Biochemist: What surface does this nanobody cover on its target, the Moraxella ribonuclease VapC22? Here are the starting sequences.

Target: MLLLDTHIWIYWQNQQKLPQNIVNEIQNADGLAVSIISCWEVAQLIRKGKVGLPIKLEYWIELATANVKILPINKEIALLSERLDFHHKDPADRFIIATSIVYQMPVVSLDTVLPKYREIERLLIN

Nanobody: QVQLQESGGGLVQAGGSLRLSCAASGNVDSLWLMGWYRQAPGKEREFVAAILLSGSTVYADSVKGRFTISRDNAKNTVYLQMNSLKPEDTAVYYCASLVYGYWGQGTQVTVSS

Co-folded model of the target and the binder:
């Protein structure tokens, strides 16, 4: 089971180009997951004009979540997200990292800030 | 370049069924997200259903439980099985490759009372 960060999820779902090592990891995984916060992030990226989708967000979300498990933010994840070192300004990235730690689930990301979190050193796929 | 050819439209009584087909040719990389839209006279084109290359589907609320989208990837063909048809389903139905905006010519579906 691999946790995808929001941008990896969008690129994978829309068949946009990803590095071959990332493609291989996703293809060989037993399953894929995303945080519920990634659903919020997609909506925010569209509102800010940073991402375009081929169909309306409500339909894209249904398709994009049909093949992945959506992980909720429980109180353990919420509290941990605030105990991490503050390398990200945006809390959404800390929620994703906290989800990876709490579930002990490898996280796939190309974000250059994620390697700064010592807590995910053995969980990060990049 | 993708070409899309719809077929299977026609006249049917309310409560009846039709199966639409969409044969796709051209660059298969454009076929990973396929769908159906419809347009009734005097109305805007509306979403009906979509299907990923993987087989995952999504439907408009107005057709859930009555319509089924499917695909045969070996034939590059997408289907729309329409059951329990109502007069309000009367429209021109368009097949589309949704990522690149390729559209078919449309096929008329007319549901009579």
């Amino acid at each position: 089971m691999l946790l995808l960060d929001t941008h990896i999820w969008i690129y994978w779902q829309n068949q946009q180009k990803l590095p071959q090592n990332i493609v291989n990891e996703i293809q060989n995984a037993d399953g894929l997951a995303v945080s519920i916060i990634s659903c919020w992030e997609v909506a925010q990226l569209i509102r800010k004009g940073k991402v375009g989708l081929p169909i309306k967000l409500e339909y894209w979300i249904e398709l994009a979540t049909a093949n992945v498990k959506i992980l909720p933010i429980n109180k353990e994840i919420a509290l941990l997200s605030e105990r991490l070192d503050f390398h990200h300004k945006d809390p959404a990235d800390r929620f994703i990292i906290a989800t990876s730690i709490v579930y002990q689930m490898p996280v796939v990301s190309l974000d250059t800030v994620l390697p700064k979190y010592r807590e995910i050193e053995r969980l990060l796929i990049n | 370049q993708v070409q899309l050819q719809e077929s299977g439209g026609g006249l049917v009584q309310a409560g009846g069924s039709l199966r639409l087909s969409c044969a796709a040719s051209g660059n298969v990389d454009s076929l990973w997200l396929m769908g159906w839209y419809r347009q009734a006279p005097g109305k805007e084109r509306e979403f009906v259903a979509a299907i990923l290359l993987s087989g995952s589907t999504v439907y408009a609320d107005s057709v859930k439980g009555r319509f089924t989208i499917s695909r045969d990837n070996a034939k590059n063909t997408v289907y729309l099985q329409m059951n329990s048809l109502k007069p309000e389903d009367t429209a021109v139905y368009y097949c589309a490759s949704l990522v690149y905006g390729y559209w078919g010519q449309g096929t008329q579906v007319t549901v009579s009372s």

Structural biologist: It covers helical surface and neighboring loops. Target residues Q13 to Q15 lie against CDR1, P54 and I55 meet CDR1 and CDR3, and Y59, E62, L63 and N67 face CDR2, with the nanobody's framework F47 also resting on target Y59. Numbering runs sequentially along each chain, not by an antibody scheme. All structures and binding effects here are computed and would take experiments to confirm. Each variant is compared with the reference, the best design so far.

Biochemist: What does S54A in CDR2 do?

Structural biologist: The serine only grazes target N67, and the prediction is essentially unchanged. Alanine makes no lasting contact, so the hydroxyl probably contributes little. The starting design remains the reference.

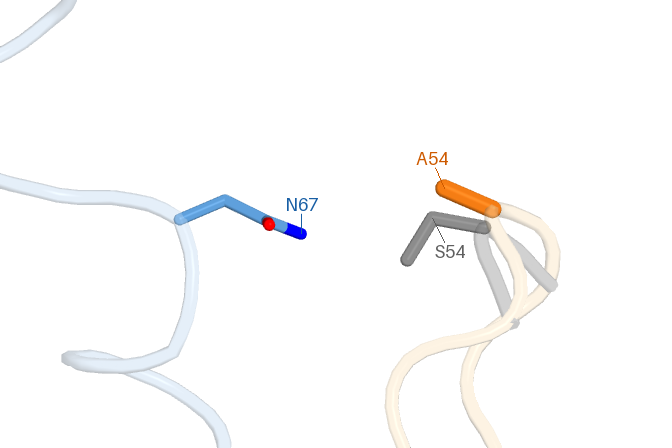
S54A near target N67, with the old side chain gray, the new one orange and target residues blue. In every panel, a dashed line is a polar contact in that particular model; the text goes by what most predictions agree on, which may be fewer bonds.

Biochemist: And A50L/L52F/S54Y/Y59N, all in CDR2?

Structural biologist: A50 brushes target L63, L52 rests against it, S54 grazes N67, and the nanobody's Y59 just reaches the target's own Y59. The result is a large predicted loss, with no reliable binding pose. Three side chains grow at once, so crowding is plausible, but no single mutation can be blamed from this variant.

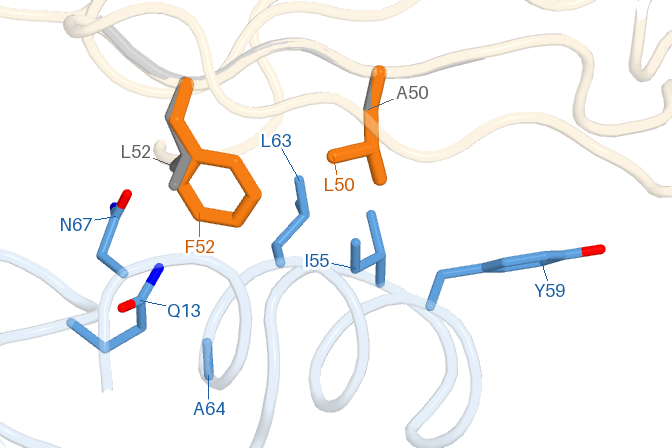
L52F and A50L overlaid on the reference pose, with target Q13, I55, Y59, L63 and N67.

Biochemist: What about A50L alone?

Structural biologist: Replacing just that methyl group at the edge of target L63 makes the nanobody far less likely to bind, by the model. Again no dependable pose emerges. Leucine suits a hydrophobic neighbor chemically, so I suspect a lack of room. This mutation could by itself account for the previous result.

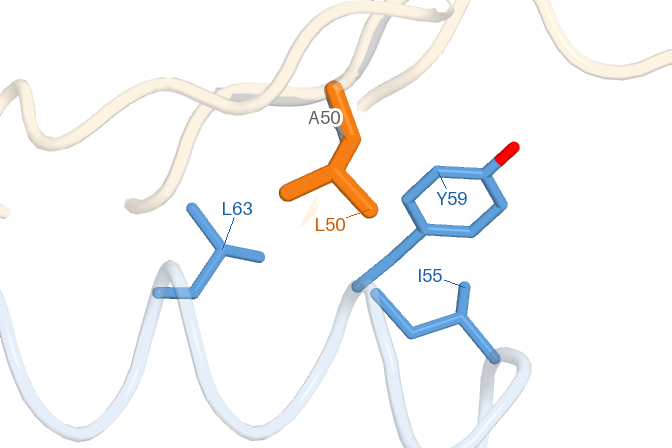
A50L overlaid on the reference pose, with target I55, Y59 and L63.

Biochemist: How does L52Y/V58I/Y59M/L98R fare?

Structural biologist: Besides L52 on target L63 and the light touch between the two Y59 residues, this alters V58, which sits against target Y59, E62 and L63, and CDR3's L98, which lies on I55. It is expected to be a much weaker binder, and its placement is uncertain. Putting arginine's charge against isoleucine could be costly, though the four effects can't be separated.

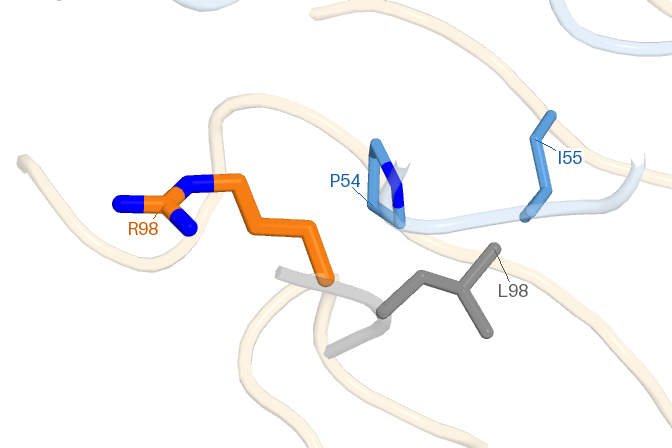
L98R overlaid on the reference pose, with target P54 and I55.

Biochemist: Take L33E/A50L/S54T/Y59E. What do those residues touch?

Structural biologist: L33 in CDR1 leans on target P54, while the other three skim L63, N67 and Y59, respectively. The predicted loss is large, with no convincing pose. Glutamate is a poor partner for a proline ring, but A50L is present too, so we learn little about the other mutations.

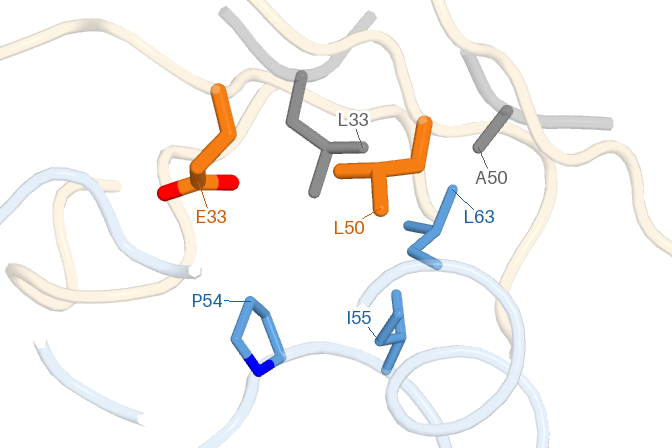
L33E and A50L with target P54, I55 and L63.

Biochemist: What happens with V99F in CDR3?

Structural biologist: The valine also contacts target P54. This variant is expected to be a weaker binder. Phenylalanine keeps P54 and reaches N14, but the nanobody's L33 loses its own contact with P54. The larger ring may gain its place at a neighbor's expense.

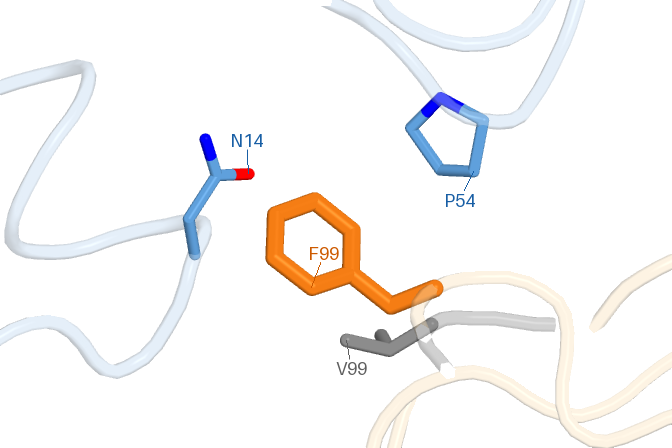
V99F with target N14 and P54.

Biochemist: And the combination W32Y/A50V/S54D/L98Y?

Structural biologist: W32 in CDR1 spreads across target Q13, N14 and Q15, L98 covers I55, and A50 and S54 lightly touch L63 and N67. By the model, binding becomes much less likely, and no pose can be trusted. Extra bulk at 50 or 98 might be responsible, but neither mutation is isolated here.

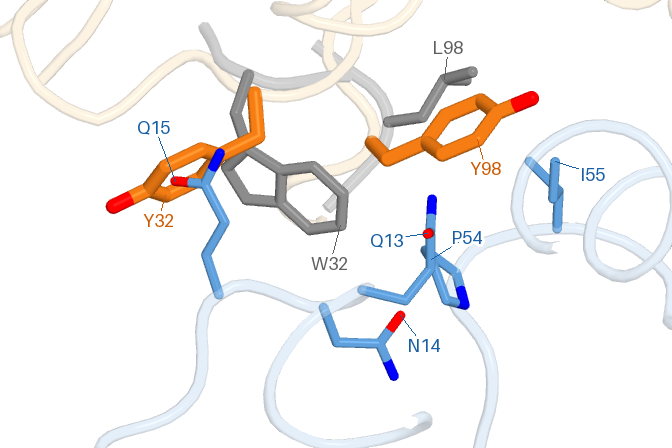
W32Y and L98Y overlaid on the reference pose, with target Q13, N14, Q15, P54 and I55.

Biochemist: Suppose position 50 takes a charge, with A50D?

Structural biologist: Swapping the alanine beside target L63 for aspartate brings a large predicted loss and leaves the pose unresolved. Aspartate is bigger than alanine, and it would probably have to shed water to sit in these nonpolar surroundings.

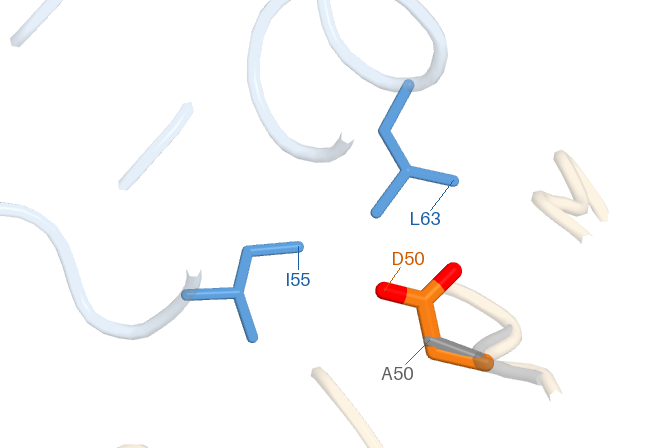
A50D overlaid on the reference pose, with target I55 and L63.

Biochemist: What about an aromatic there, A50W?

Structural biologist: That trades alanine's slight contact with target L63 for the largest side chain, and a far weaker binder is expected. The model finds no secure placement. An indole presumably can't fit where the surfaces meet this closely.

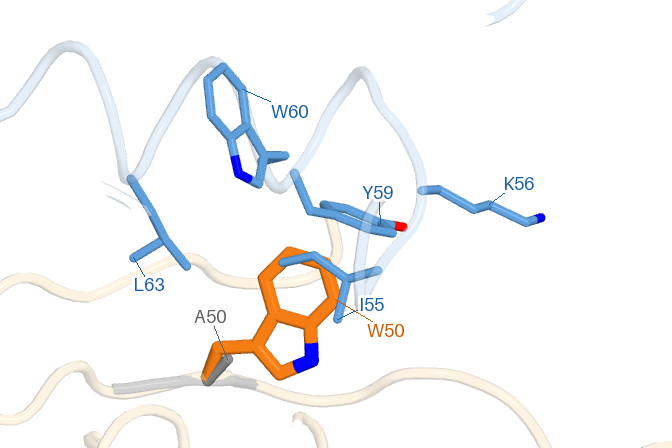
A50W overlaid on the reference pose, with target I55, K56, Y59, W60 and L63.

Biochemist: And A50F?

Structural biologist: With a phenyl ring replacing the methyl next to target L63, the predicted loss is again large and the pose uncertain. Aliphatic, acidic and aromatic replacements all fare alike, which points to size as the shared problem. A residue that hardly touches the target can still be tightly constrained.

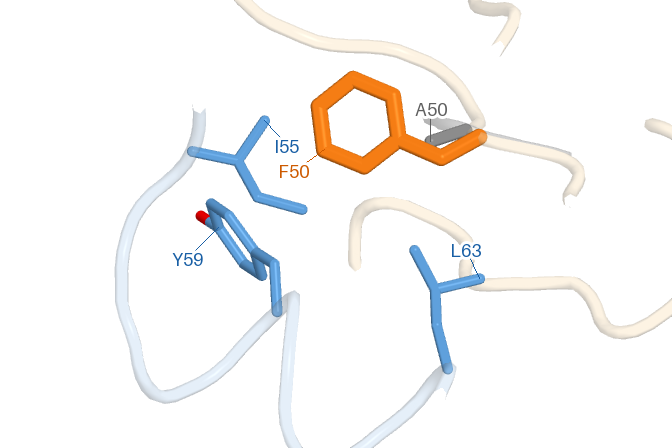
A50F with target I55, Y59 and L63.

Biochemist: What does L53W in CDR2 do?

Structural biologist: The leucine has no consistent contact with the target. This is a predicted gain, and the variant becomes the reference. Tryptophan makes no consistent contact either, but the nanobody's W32 now hydrogen bonds to the backbone of target Q13 and gives up its contact with N14. The effect may be indirect, through the positioning of W32, though the contacts don't fully explain it.

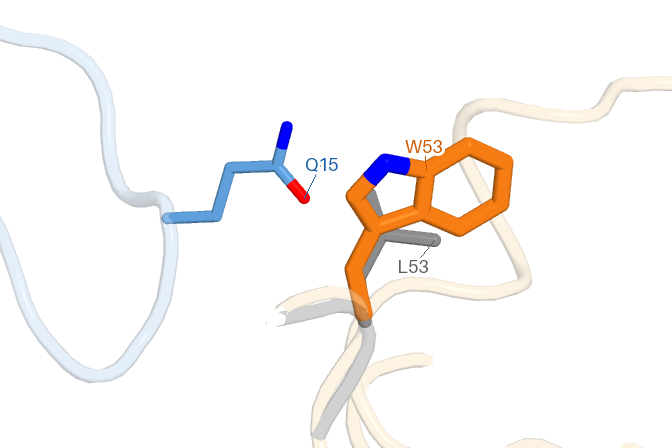
L53W with target Q15.

Biochemist: With W53 in place, how does L98W compare?

Structural biologist: L98 rests on target I55, one aliphatic side chain against another. The variant is much less likely to bind, by the model, and has no well-defined pose. Tryptophan is hydrophobic too, so its size and flat shape are the likelier trouble. That would fit the earlier variants carrying long arginine or bulky tyrosine here.

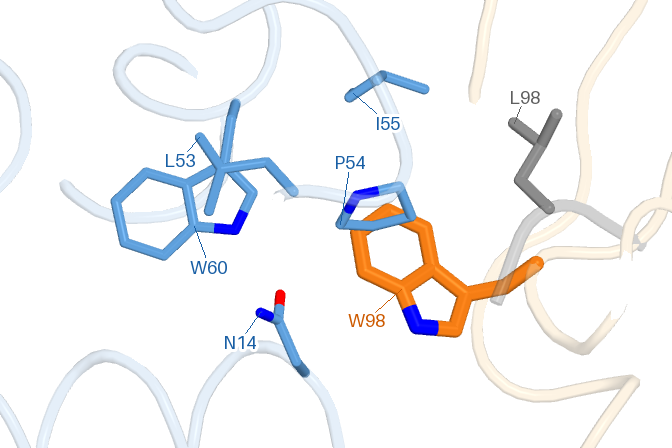
L98W overlaid on the reference pose, with target N14, L53, P54, I55 and W60.

Biochemist: What about trimming a side chain, with V58A?

Structural biologist: The valine nestles among target Y59, E62 and L63. Shortening it gives a large predicted loss. Alanine still reaches all three, while the nanobody's W32 loses its hydrogen bond and lies against Q13 and N14 instead. Valine's two methyl groups probably fill the space better and steady the interface, so touching the same residues isn't enough.

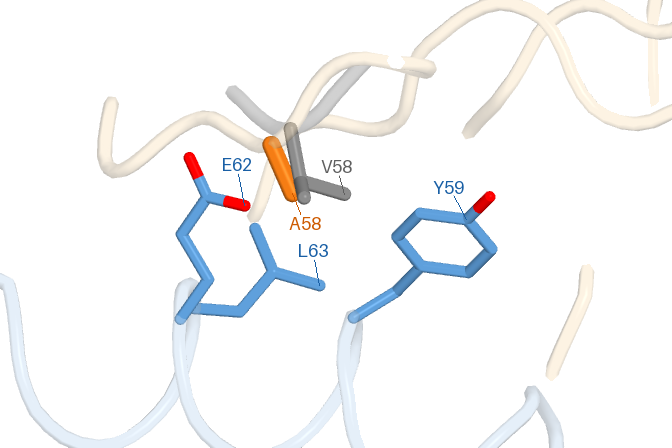
V58A with target Y59, E62 and L63.

Biochemist: And L33G?

Structural biologist: In the current reference, L33 contacts both P54 and I55 of the target. The glycine variant is expected to be a much weaker binder, with no credible pose. It probably leaves a gap over that hydrophobic loop, and the added backbone flexibility may loosen CDR1.

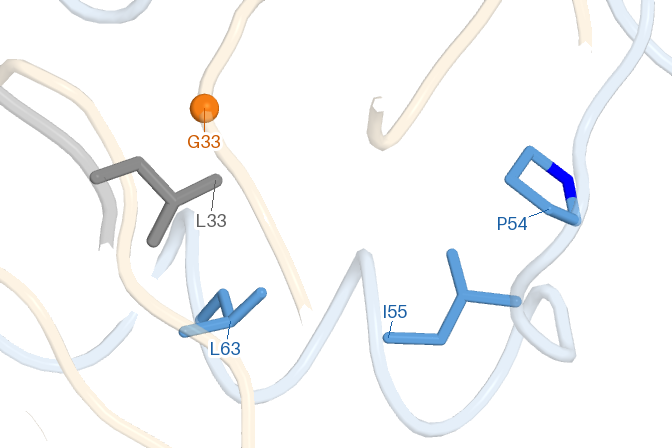
L33G with target P54, I55 and L63.

Biochemist: How about W32Y/L52S/S54N/V99N?

Structural biologist: W32 hydrogen bonds to the target's Q13 backbone and lies against Q15. L52 sits on L63, V99 sits on P54, and S54 has no regular partner. Together the mutations make binding more likely, by the model, and this becomes the reference.

Y32 keeps Q15, while S52 only brushes Q13 and L63, N54 brushes N67, and N99 brushes P54. The striking change is at the nanobody's W53, which now settles against target W12 and Q15 and takes over the hydrogen bond to the Q13 backbone. Smaller side chains at 32 and 52 may make room for its indole, but no one mutation can be credited.

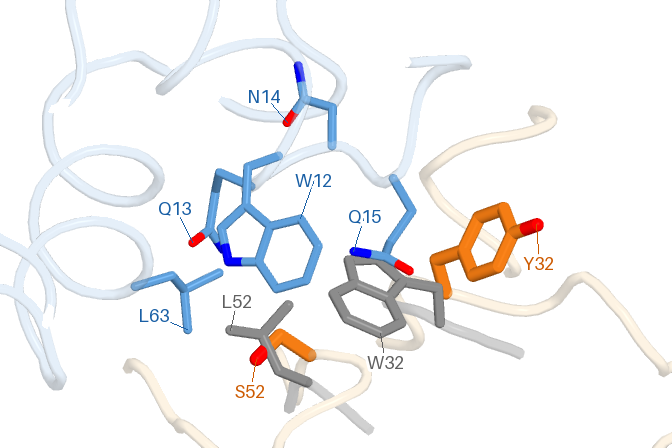
W32Y and L52S with target W12, Q13, N14, Q15 and L63.

Biochemist: From there, what does N54E do?

Structural biologist: The asparagine just reaches target N67, and replacing it is a predicted loss. Glutamate grazes Q15 instead, and the nanobody's W53 loses its contacts with W12 and Q15, along with its hydrogen bond. Serine and alanine were interchangeable here earlier, so I suspect the longer, charged side chain disturbs the neighboring tryptophan, more than that the N67 contact is missed.

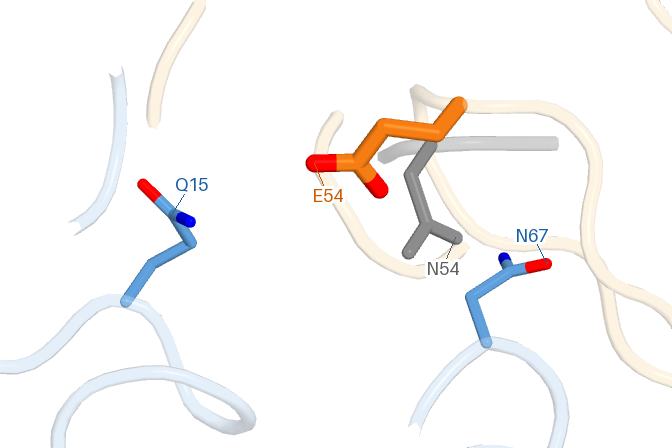
N54E with target Q15 and N67.

Biochemist: And S52Y/W53L/N54D/N99V?

Structural biologist: That replaces W53, with its hold on target W12, Q13 and Q15, plus the light contacts of S52 with Q13 and L63, N54 with N67, and N99 with P54. A far weaker binder is expected, and the pose is unreliable. L53 and V99 both appeared in the starting design, but leucine can't supply the indole's hydrogen bond, and tyrosine may crowd position 52. The individual costs are unknown.

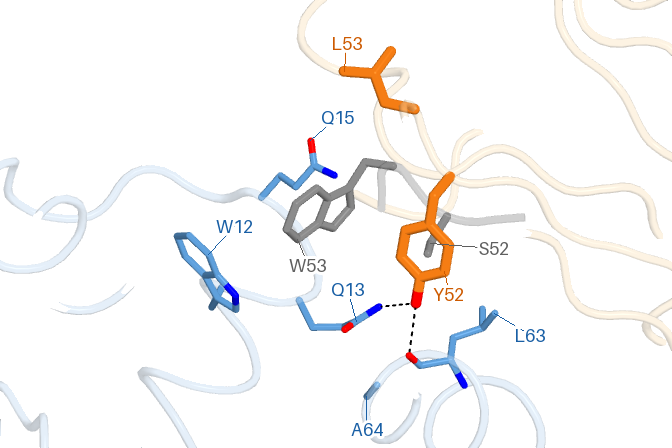
S52Y and W53L with target W12, Q13, Q15, L63 and A64.

Biochemist: What does W53R do on its own?

Structural biologist: It removes the ring that lies against target W12 and Q15 and bonds to the Q13 backbone. The predicted loss is large. Arginine merely skims Q15, and a new contact between the nanobody's Y32 and target N14 doesn't compensate. Arginine can donate hydrogen bonds too, so this site seems to favor a donor held on a broad, rigid, uncharged ring.

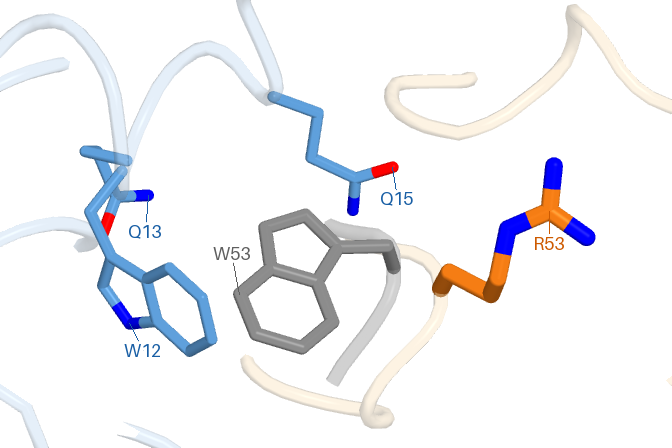
W53R with target W12, Q13 and Q15.

Biochemist: Which design comes out best overall?

Structural biologist: The one carrying W32Y/L52S/L53W/S54N/V99N. It is expected to be a much stronger binder than the start, and its interface is modelled with confidence.

Final nanobody: QVQLQESGGGLVQAGGSLRLSCAASGNVDSLYLMGWYRQAPGKEREFVAAISWNGSTVYADSVKGRFTISRDNAKNTVYLQMNSLKPEDTAVYYCASLNYGYWGQGTQVTVSS

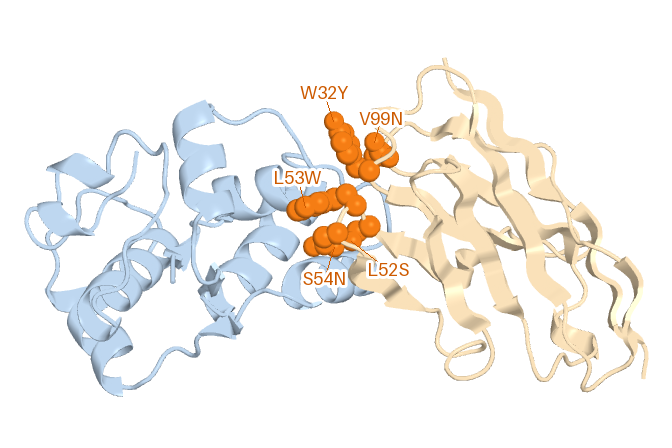
The final complex, with the target pale blue, the nanobody pale orange and side chains that differ from the start as orange spheres.

Biochemist: So what does this target want from a binder?

Structural biologist: The predictions favor tryptophan at nanobody position 53, lying against target W12 and Q15 and hydrogen bonding to the Q13 backbone. Y32 joins it on Q15, and the small S52 may give it room, although those two appear in the best design only as part of a combined change. Medium-sized aliphatic side chains carry the hydrophobic patch: L33 on target P54 and I55, L98 on I55, and V58 among Y59, E62 and L63. The nanobody's F47 on target Y59 and its S56 hydrogen bond to N67 complete the interface, though neither is varied.

On the nanobody, the predictions argue against anything larger than alanine at 50, bulky aromatics at 98 or 99, shrinking L33 or V58, arginine at 53, and glutamate at 54. They favor side chains that fit the available space and leave their neighbors' contacts intact.